Interviewer: The target is a DUF86 domain-containing protein from unclassified Comamonadaceae, possibly a single domain of it. Its sequence is: MKSSRVADGLDHMLEAAQQAYVYVEGLAQEDFEEDKRAKQAVILNLIIIGEEATKLLKDEEAFVNQQPEIAWRGMKGMRNRIA

The binder is a nanobody that starts as: QVQLVETGGGLVQPGGSLKLSCAASGSTFGIAFMGWYRQAPGKQRELVATMDPFGGTESEDSVKGRFTISRDNAKNTVYLQMNSLKPEDTAVYYCNASNLIPGLISYWGQGTQVTVSS

What is the site like?

Designer: It is a largely helical, hydrophobic surface that includes target Ala17, Tyr21, Leu46, Met75 and Met78, with charges at Glu69, Arg73 and Arg81. Every structure and outcome here is computed, with nothing measured. Numbering runs sequentially along each chain and follows no antibody scheme.

The binder meets the site with its three CDR loops and part of its framework. Each design adds swaps to the template, meaning the best design so far.

Interviewer: What do F29Y and D52S do to the starting nanobody?

Designer: That design ranks far lower. In the template, binder Phe29 of CDR1 rests against target Val24, Gln29 and Phe32, while Asp52 of CDR2 touches target Met78 and forms a salt bridge with Arg81. Tyrosine adds a hydroxyl and serine removes the charge. The variant cannot be placed reliably, so either could be responsible.

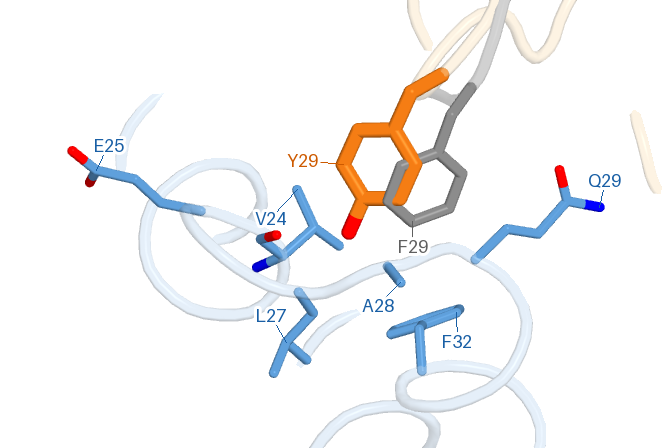
F29Y is overlaid on the earlier pose near target Val24, Gln29 and Phe32, with the old side chain gray, the new one orange and target residues blue. The close-ups each come from a single predicted structure, whose polar contacts are dashed; a bond that most other predictions lack is treated as absent in the text.

Interviewer: And D52S with G103R?

Designer: It also ranks far worse, with no dependable pose. Binder Gly103 in CDR3 only grazes target Glu69 and Ile70, and arginine adds considerable bulk there. Both designs remove the charge that pairs with target Arg81, which suggests that the bridge matters, though neither isolates it.

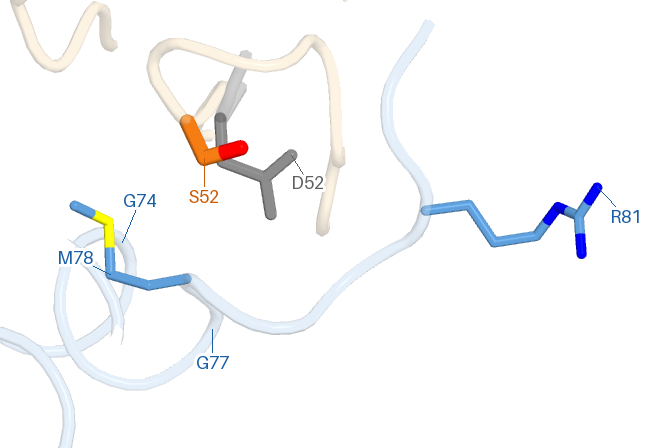
D52S is shown beside target Met78 and Arg81.

Interviewer: What about D52E and F54E, both in CDR2?

Designer: Predicted affinity is much lower, and the placement is uncertain. Glutamate at 52 keeps the charge but lengthens the side chain. Binder Phe54 lies against target Leu46, Met78 and Ile82, and such a greasy patch would probably offer a carboxylate little in return for shedding water.

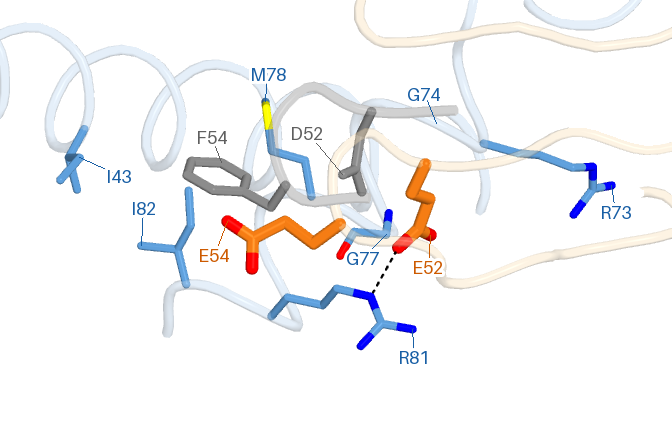
D52E and F54E appear with target Met78, Arg81 and Ile82.

Interviewer: How does E58R with L100F fare?

Designer: It is predicted to bind more tightly and becomes the template. In CDR3, binder Leu100 touches target Ala17 and Ile49, whereas phenylalanine spans Ala17, Ala20 and Tyr21. Binder Ile101 gains target Leu14 and Ala17, and Phe54 gains a backbone hydrogen bond to target Arg81.

Binder residue 58 keeps its contact with target Arg73 but leaves Gly74, and now brings like charges together. The ring covering small alanines seems the likelier benefit, but the swaps arrive as a pair.

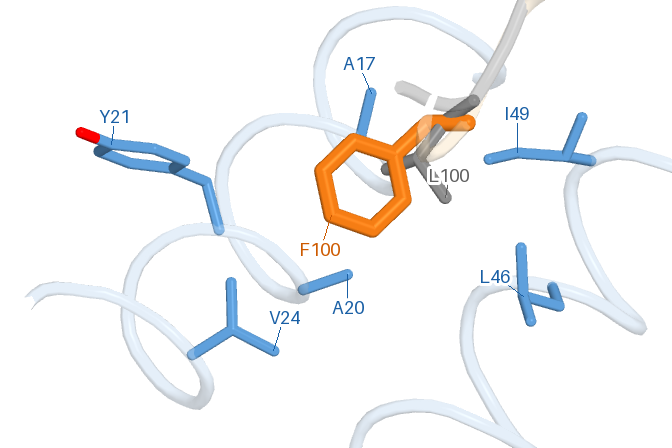
L100F is shown among target Ala17, Ala20, Tyr21 and Ile49.

Interviewer: What happens with F100L and P102R?

Designer: The design ranks lower. Binder Pro102 sits against target Ala71 and Met75, with a hydrogen bond between its backbone and that of Ala71. In the variant the pose shifts: Arg102 meets target Tyr21, and Leu100 moves to target Leu46 and Met78. Binder Ile101 gives up target Met13, Leu14 and Ala17 while gaining Ala20. Proline's rigidity may help hold CDR3 in register.

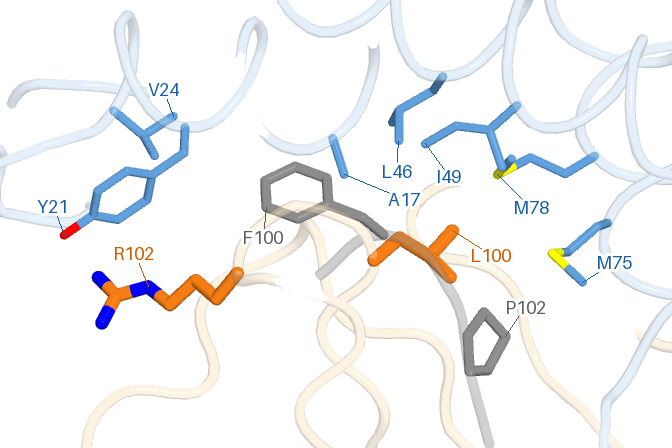
F100L and P102R appear with target Tyr21, Leu46, Met75 and Met78.

Interviewer: And F100L alongside F54R?

Designer: That is far inferior by the score, and no trustworthy pose emerges. The template's Phe54 nestles among target Ile43, Leu46, Met78 and Ile82. Arginine would bring charge to that hydrophobic patch, near the positive Arg81, while the binder also loses its ring at 100.

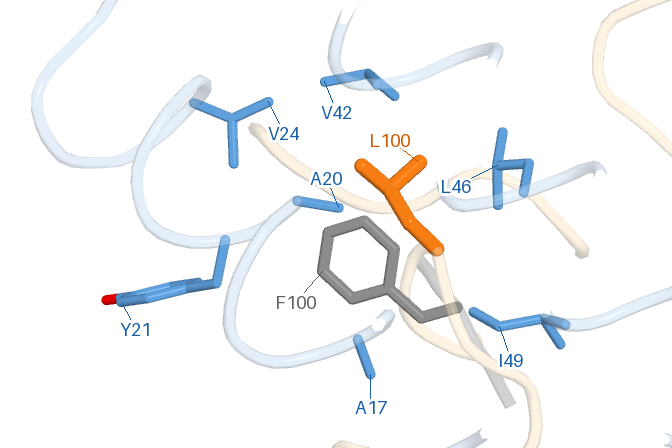
F100L is laid onto the earlier pose near target Ala17, Ala20 and Tyr21.

Interviewer: What comes of T50L and I105D?

Designer: The design ranks higher, and both swaps join the template. Binder Thr50 in CDR2 only brushes target Ala71 and Gly74, whereas leucine settles against both, plausibly filling the room these small residues leave. Binder Ile105 skims target Leu14, and aspartate there has no lasting contact.

Elsewhere, binder Phe29 gains target Ala28, while binder Phe33 and Leu104 lose target Met75 and Ile70, respectively. Either swap could contribute to the gain.

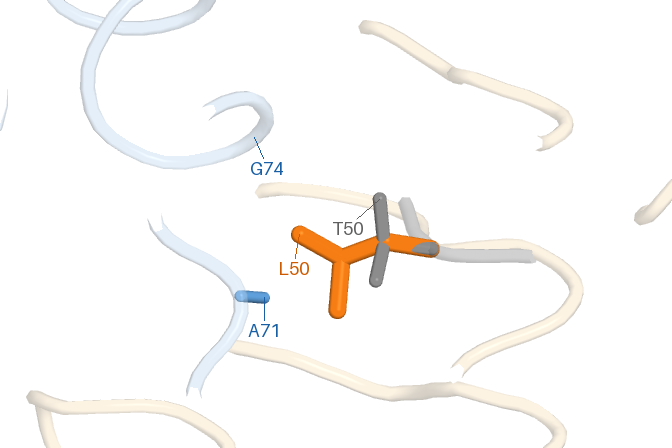
T50L is shown beside target Ala71 and Gly74.

Interviewer: How about G56Q with F100H?

Designer: It is predicted to bind much more weakly. Binder Gly56 sits at the fringe of target Arg81, and glutamine might restrict the CDR2 backbone. Histidine keeps a ring at 100, but a smaller, more polar one that may suit the target's alanines poorly. The modelled complex is too uncertain to confirm either idea.

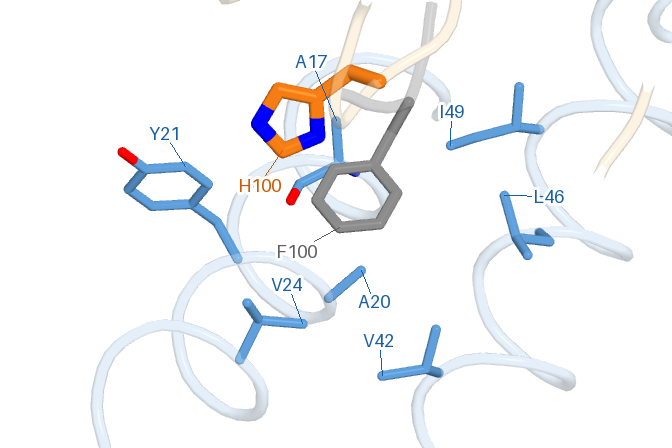
F100H is superimposed on the earlier pose by target Ala17, Ala20 and Tyr21.

Interviewer: What if R58E and F100L restore two starting residues?

Designer: Predicted affinity is lower. Binder Leu100 reaches target Ala17 and Ala20 but misses Tyr21. Binder Glu58 touches target Arg73 and Gly74, and framework Asp61 gains a salt bridge to that arginine. The charges look better matched even as the rank drops, which points toward the value of Phe100 without proving it.

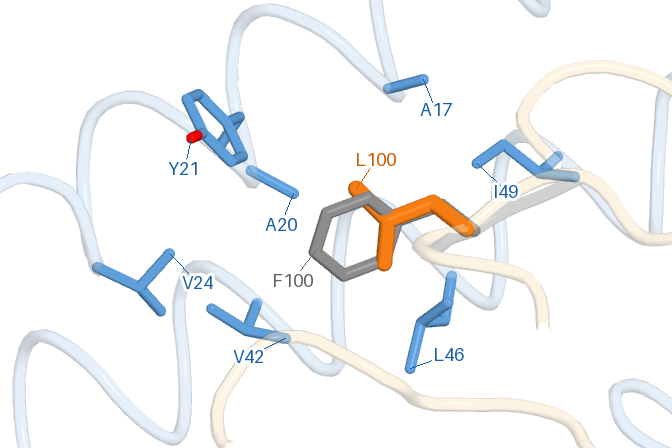
F100L appears among target Ala17, Ala20 and Tyr21.

Interviewer: And R58V with L104F?

Designer: This design ranks worse. Binder Val58 removes the like-charge pairing and touches target Arg73 and Gly74, while Phe104 leans on target Leu14, which leucine hardly reaches. Binder Leu50 does lose target Ala71, but the contacts give no clear explanation.

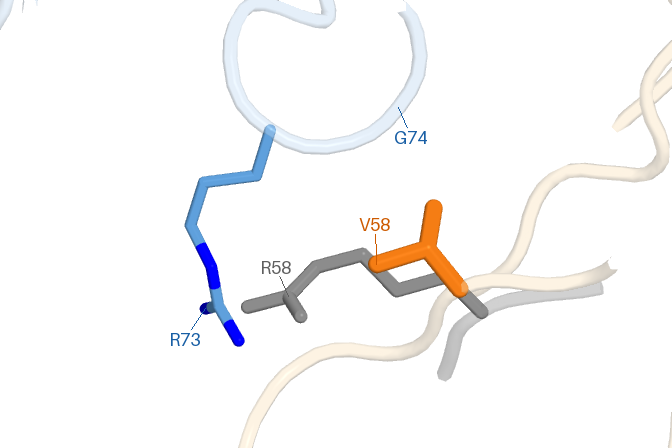
R58V is shown next to target Arg73 and Gly74.

Interviewer: Where do F100V and G103R land?

Designer: They rank far lower than the template. The short Val100 keeps only target Ala17. Binder Arg103 forms a salt bridge with target Glu69, which glycine merely grazes, but its neighbours lose ground: Ile101 leaves target Ile49, and Pro102 loses target Met75 and the backbone hydrogen bond to Ala71. A new bridge apparently cannot make up for a loosened CDR3.

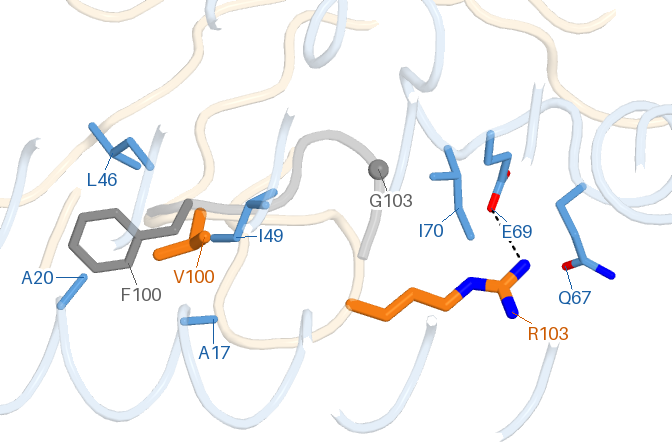
F100V and G103R appear with target Ala17, Ala20, Glu69 and Ile70.

Interviewer: What about L50V and N99E?

Designer: The pair is inferior by the score. Binder Val50 retains target Ala71 but not Gly74. In CDR3, Asn99 rests on target Tyr21, while glutamate makes only glancing contact. Binder Phe33 regains target Met75, but Phe29 loses target Ala28. Thinner packing at both swapped positions may account for the decline.

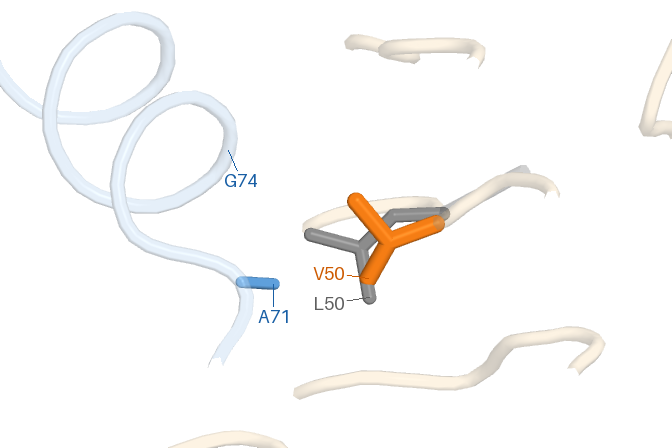
L50V is shown with target Ala71 and Gly74.

Interviewer: How do F29Q and F100Y compare with the template?

Designer: Binding is predicted to be far weaker, with the binder's position unresolved. Glutamine removes the aromatic face that covers target Val24, Ala28, Gln29 and Phe32. Tyrosine at 100 adds a hydroxyl, which could be awkward on a largely nonpolar surface.

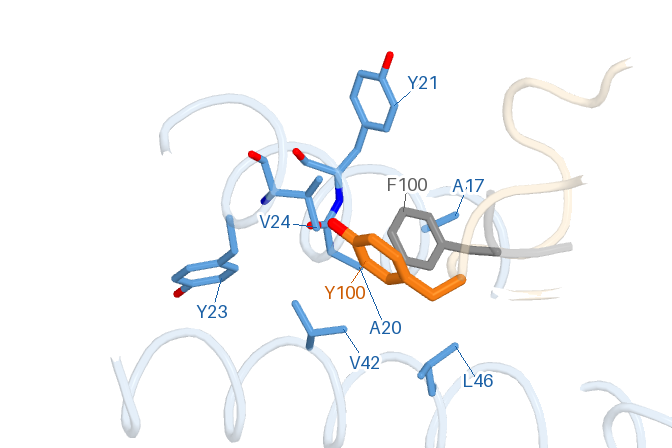
F100Y is overlaid on the earlier pose near target Ala17, Ala20, Tyr21 and Val24.

Interviewer: And L50I with L104V?

Designer: It ranks about the same, so the template stays. Binder Ile50 holds target Ala71 without Gly74, and residue 104 trades a faint touch on target Leu14 for contact with Ile70. Binder Phe33 regains target Met75, and framework Leu47 forms a backbone hydrogen bond with target Pro68. The gains and losses may cancel.

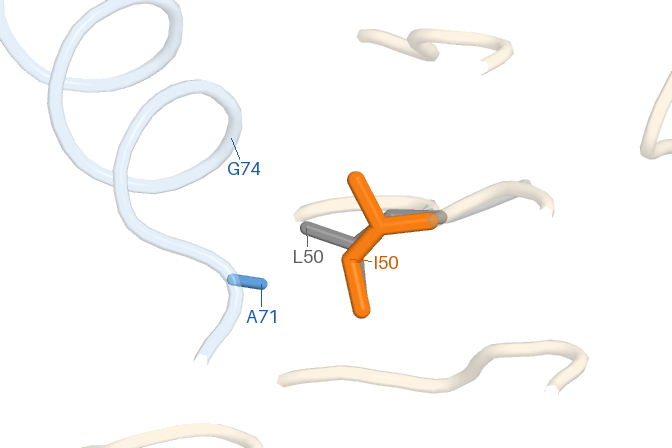
L50I appears beside target Ala71 and Gly74.

Interviewer: What do F100M and P102M do?

Designer: They rank much worse and leave the pose in doubt. The binder loses the ring that meets target Ala17, Ala20 and Tyr21, along with the proline against Ala71 and Met75. Methionine is hydrophobic but flexible, so shape and stiffness probably matter in this loop too.

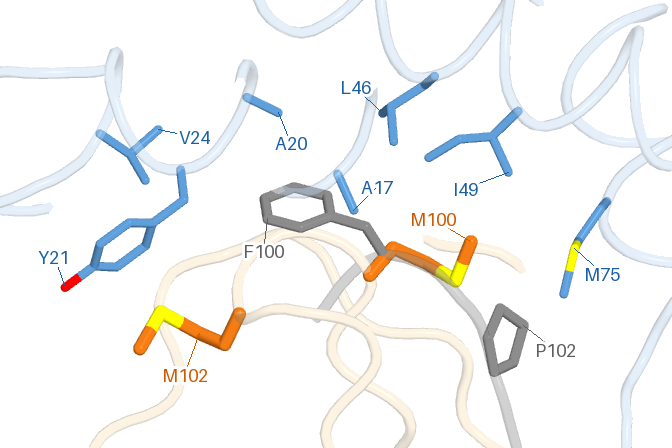
F100M and P102M are shown with target Ala17, Tyr21 and Met75.

Interviewer: And F29Y with F54L?

Designer: That design is predicted to bind more weakly. Binder Tyr29 keeps phenylalanine's contacts and adds hydrogen bonds to the backbone of target Val24 and Leu27. Binder Leu54 touches target Arg81 and Ile82, abandoning Ile43, Leu46 and Met78. The lost packing seems the likelier cause, though tyrosine is never tested alone.

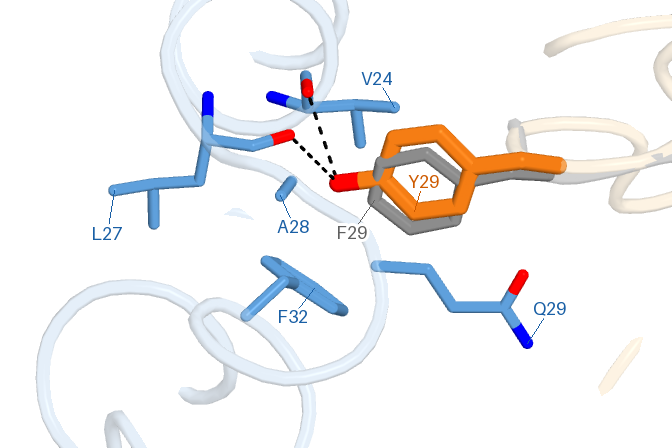
F29Y appears among target Val24, Leu27, Ala28, Gln29 and Phe32.

Interviewer: Which design is best overall?

Designer: The one carrying T50L, E58R, L100F and I105D, which ranks far higher than the start. Its sequence is: QVQLVETGGGLVQPGGSLKLSCAASGSTFGIAFMGWYRQAPGKQRELVALMDPFGGTRSEDSVKGRFTISRDNAKNTVYLQMNSLKPEDTAVYYCNASNFIPGLDSYWGQGTQVTVSS

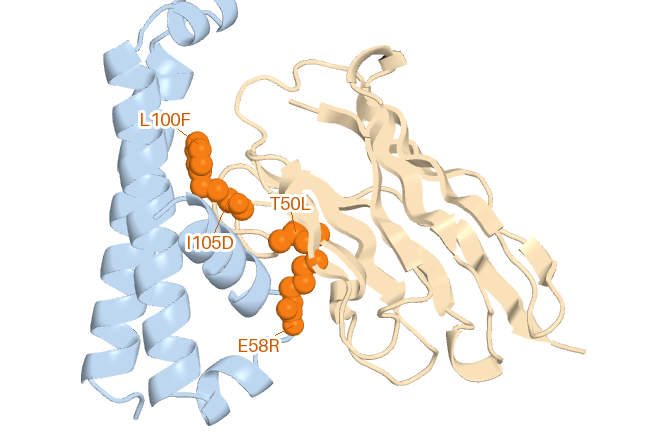
The whole final complex shows the target in pale blue and the binder in pale orange, with side chains that differ from the start as orange spheres.

Interviewer: What does this target want from a binder?

Designer: The predictions favor phenylalanines on its hydrophobic patches: binder Phe29 against target Val24 and Phe32, Phe54 against target Ile43, Leu46, Met78 and Ile82, and Phe100 across target Ala17, Ala20 and Tyr21. They also favor an aliphatic side chain at binder position 50, with leucine reaching both target Ala71 and Gly74.

In CDR3, the best model keeps hydrophobic Ile101 and rigid Pro102, whose backbone bonds to target Ala71. Binder Asp52 pairs with target Arg81, while framework Tyr37 and Arg45, never varied, hold target Glu69. Binder Arg58 and Asp105 are carried along, with their separate worth unknown.

Since the swaps all come in pairs, the cautions are inferences. The predictions argue against shrinking those phenylalanines or making them polar, removing the charge at 52, and chasing a salt bridge at the expense of CDR3 packing.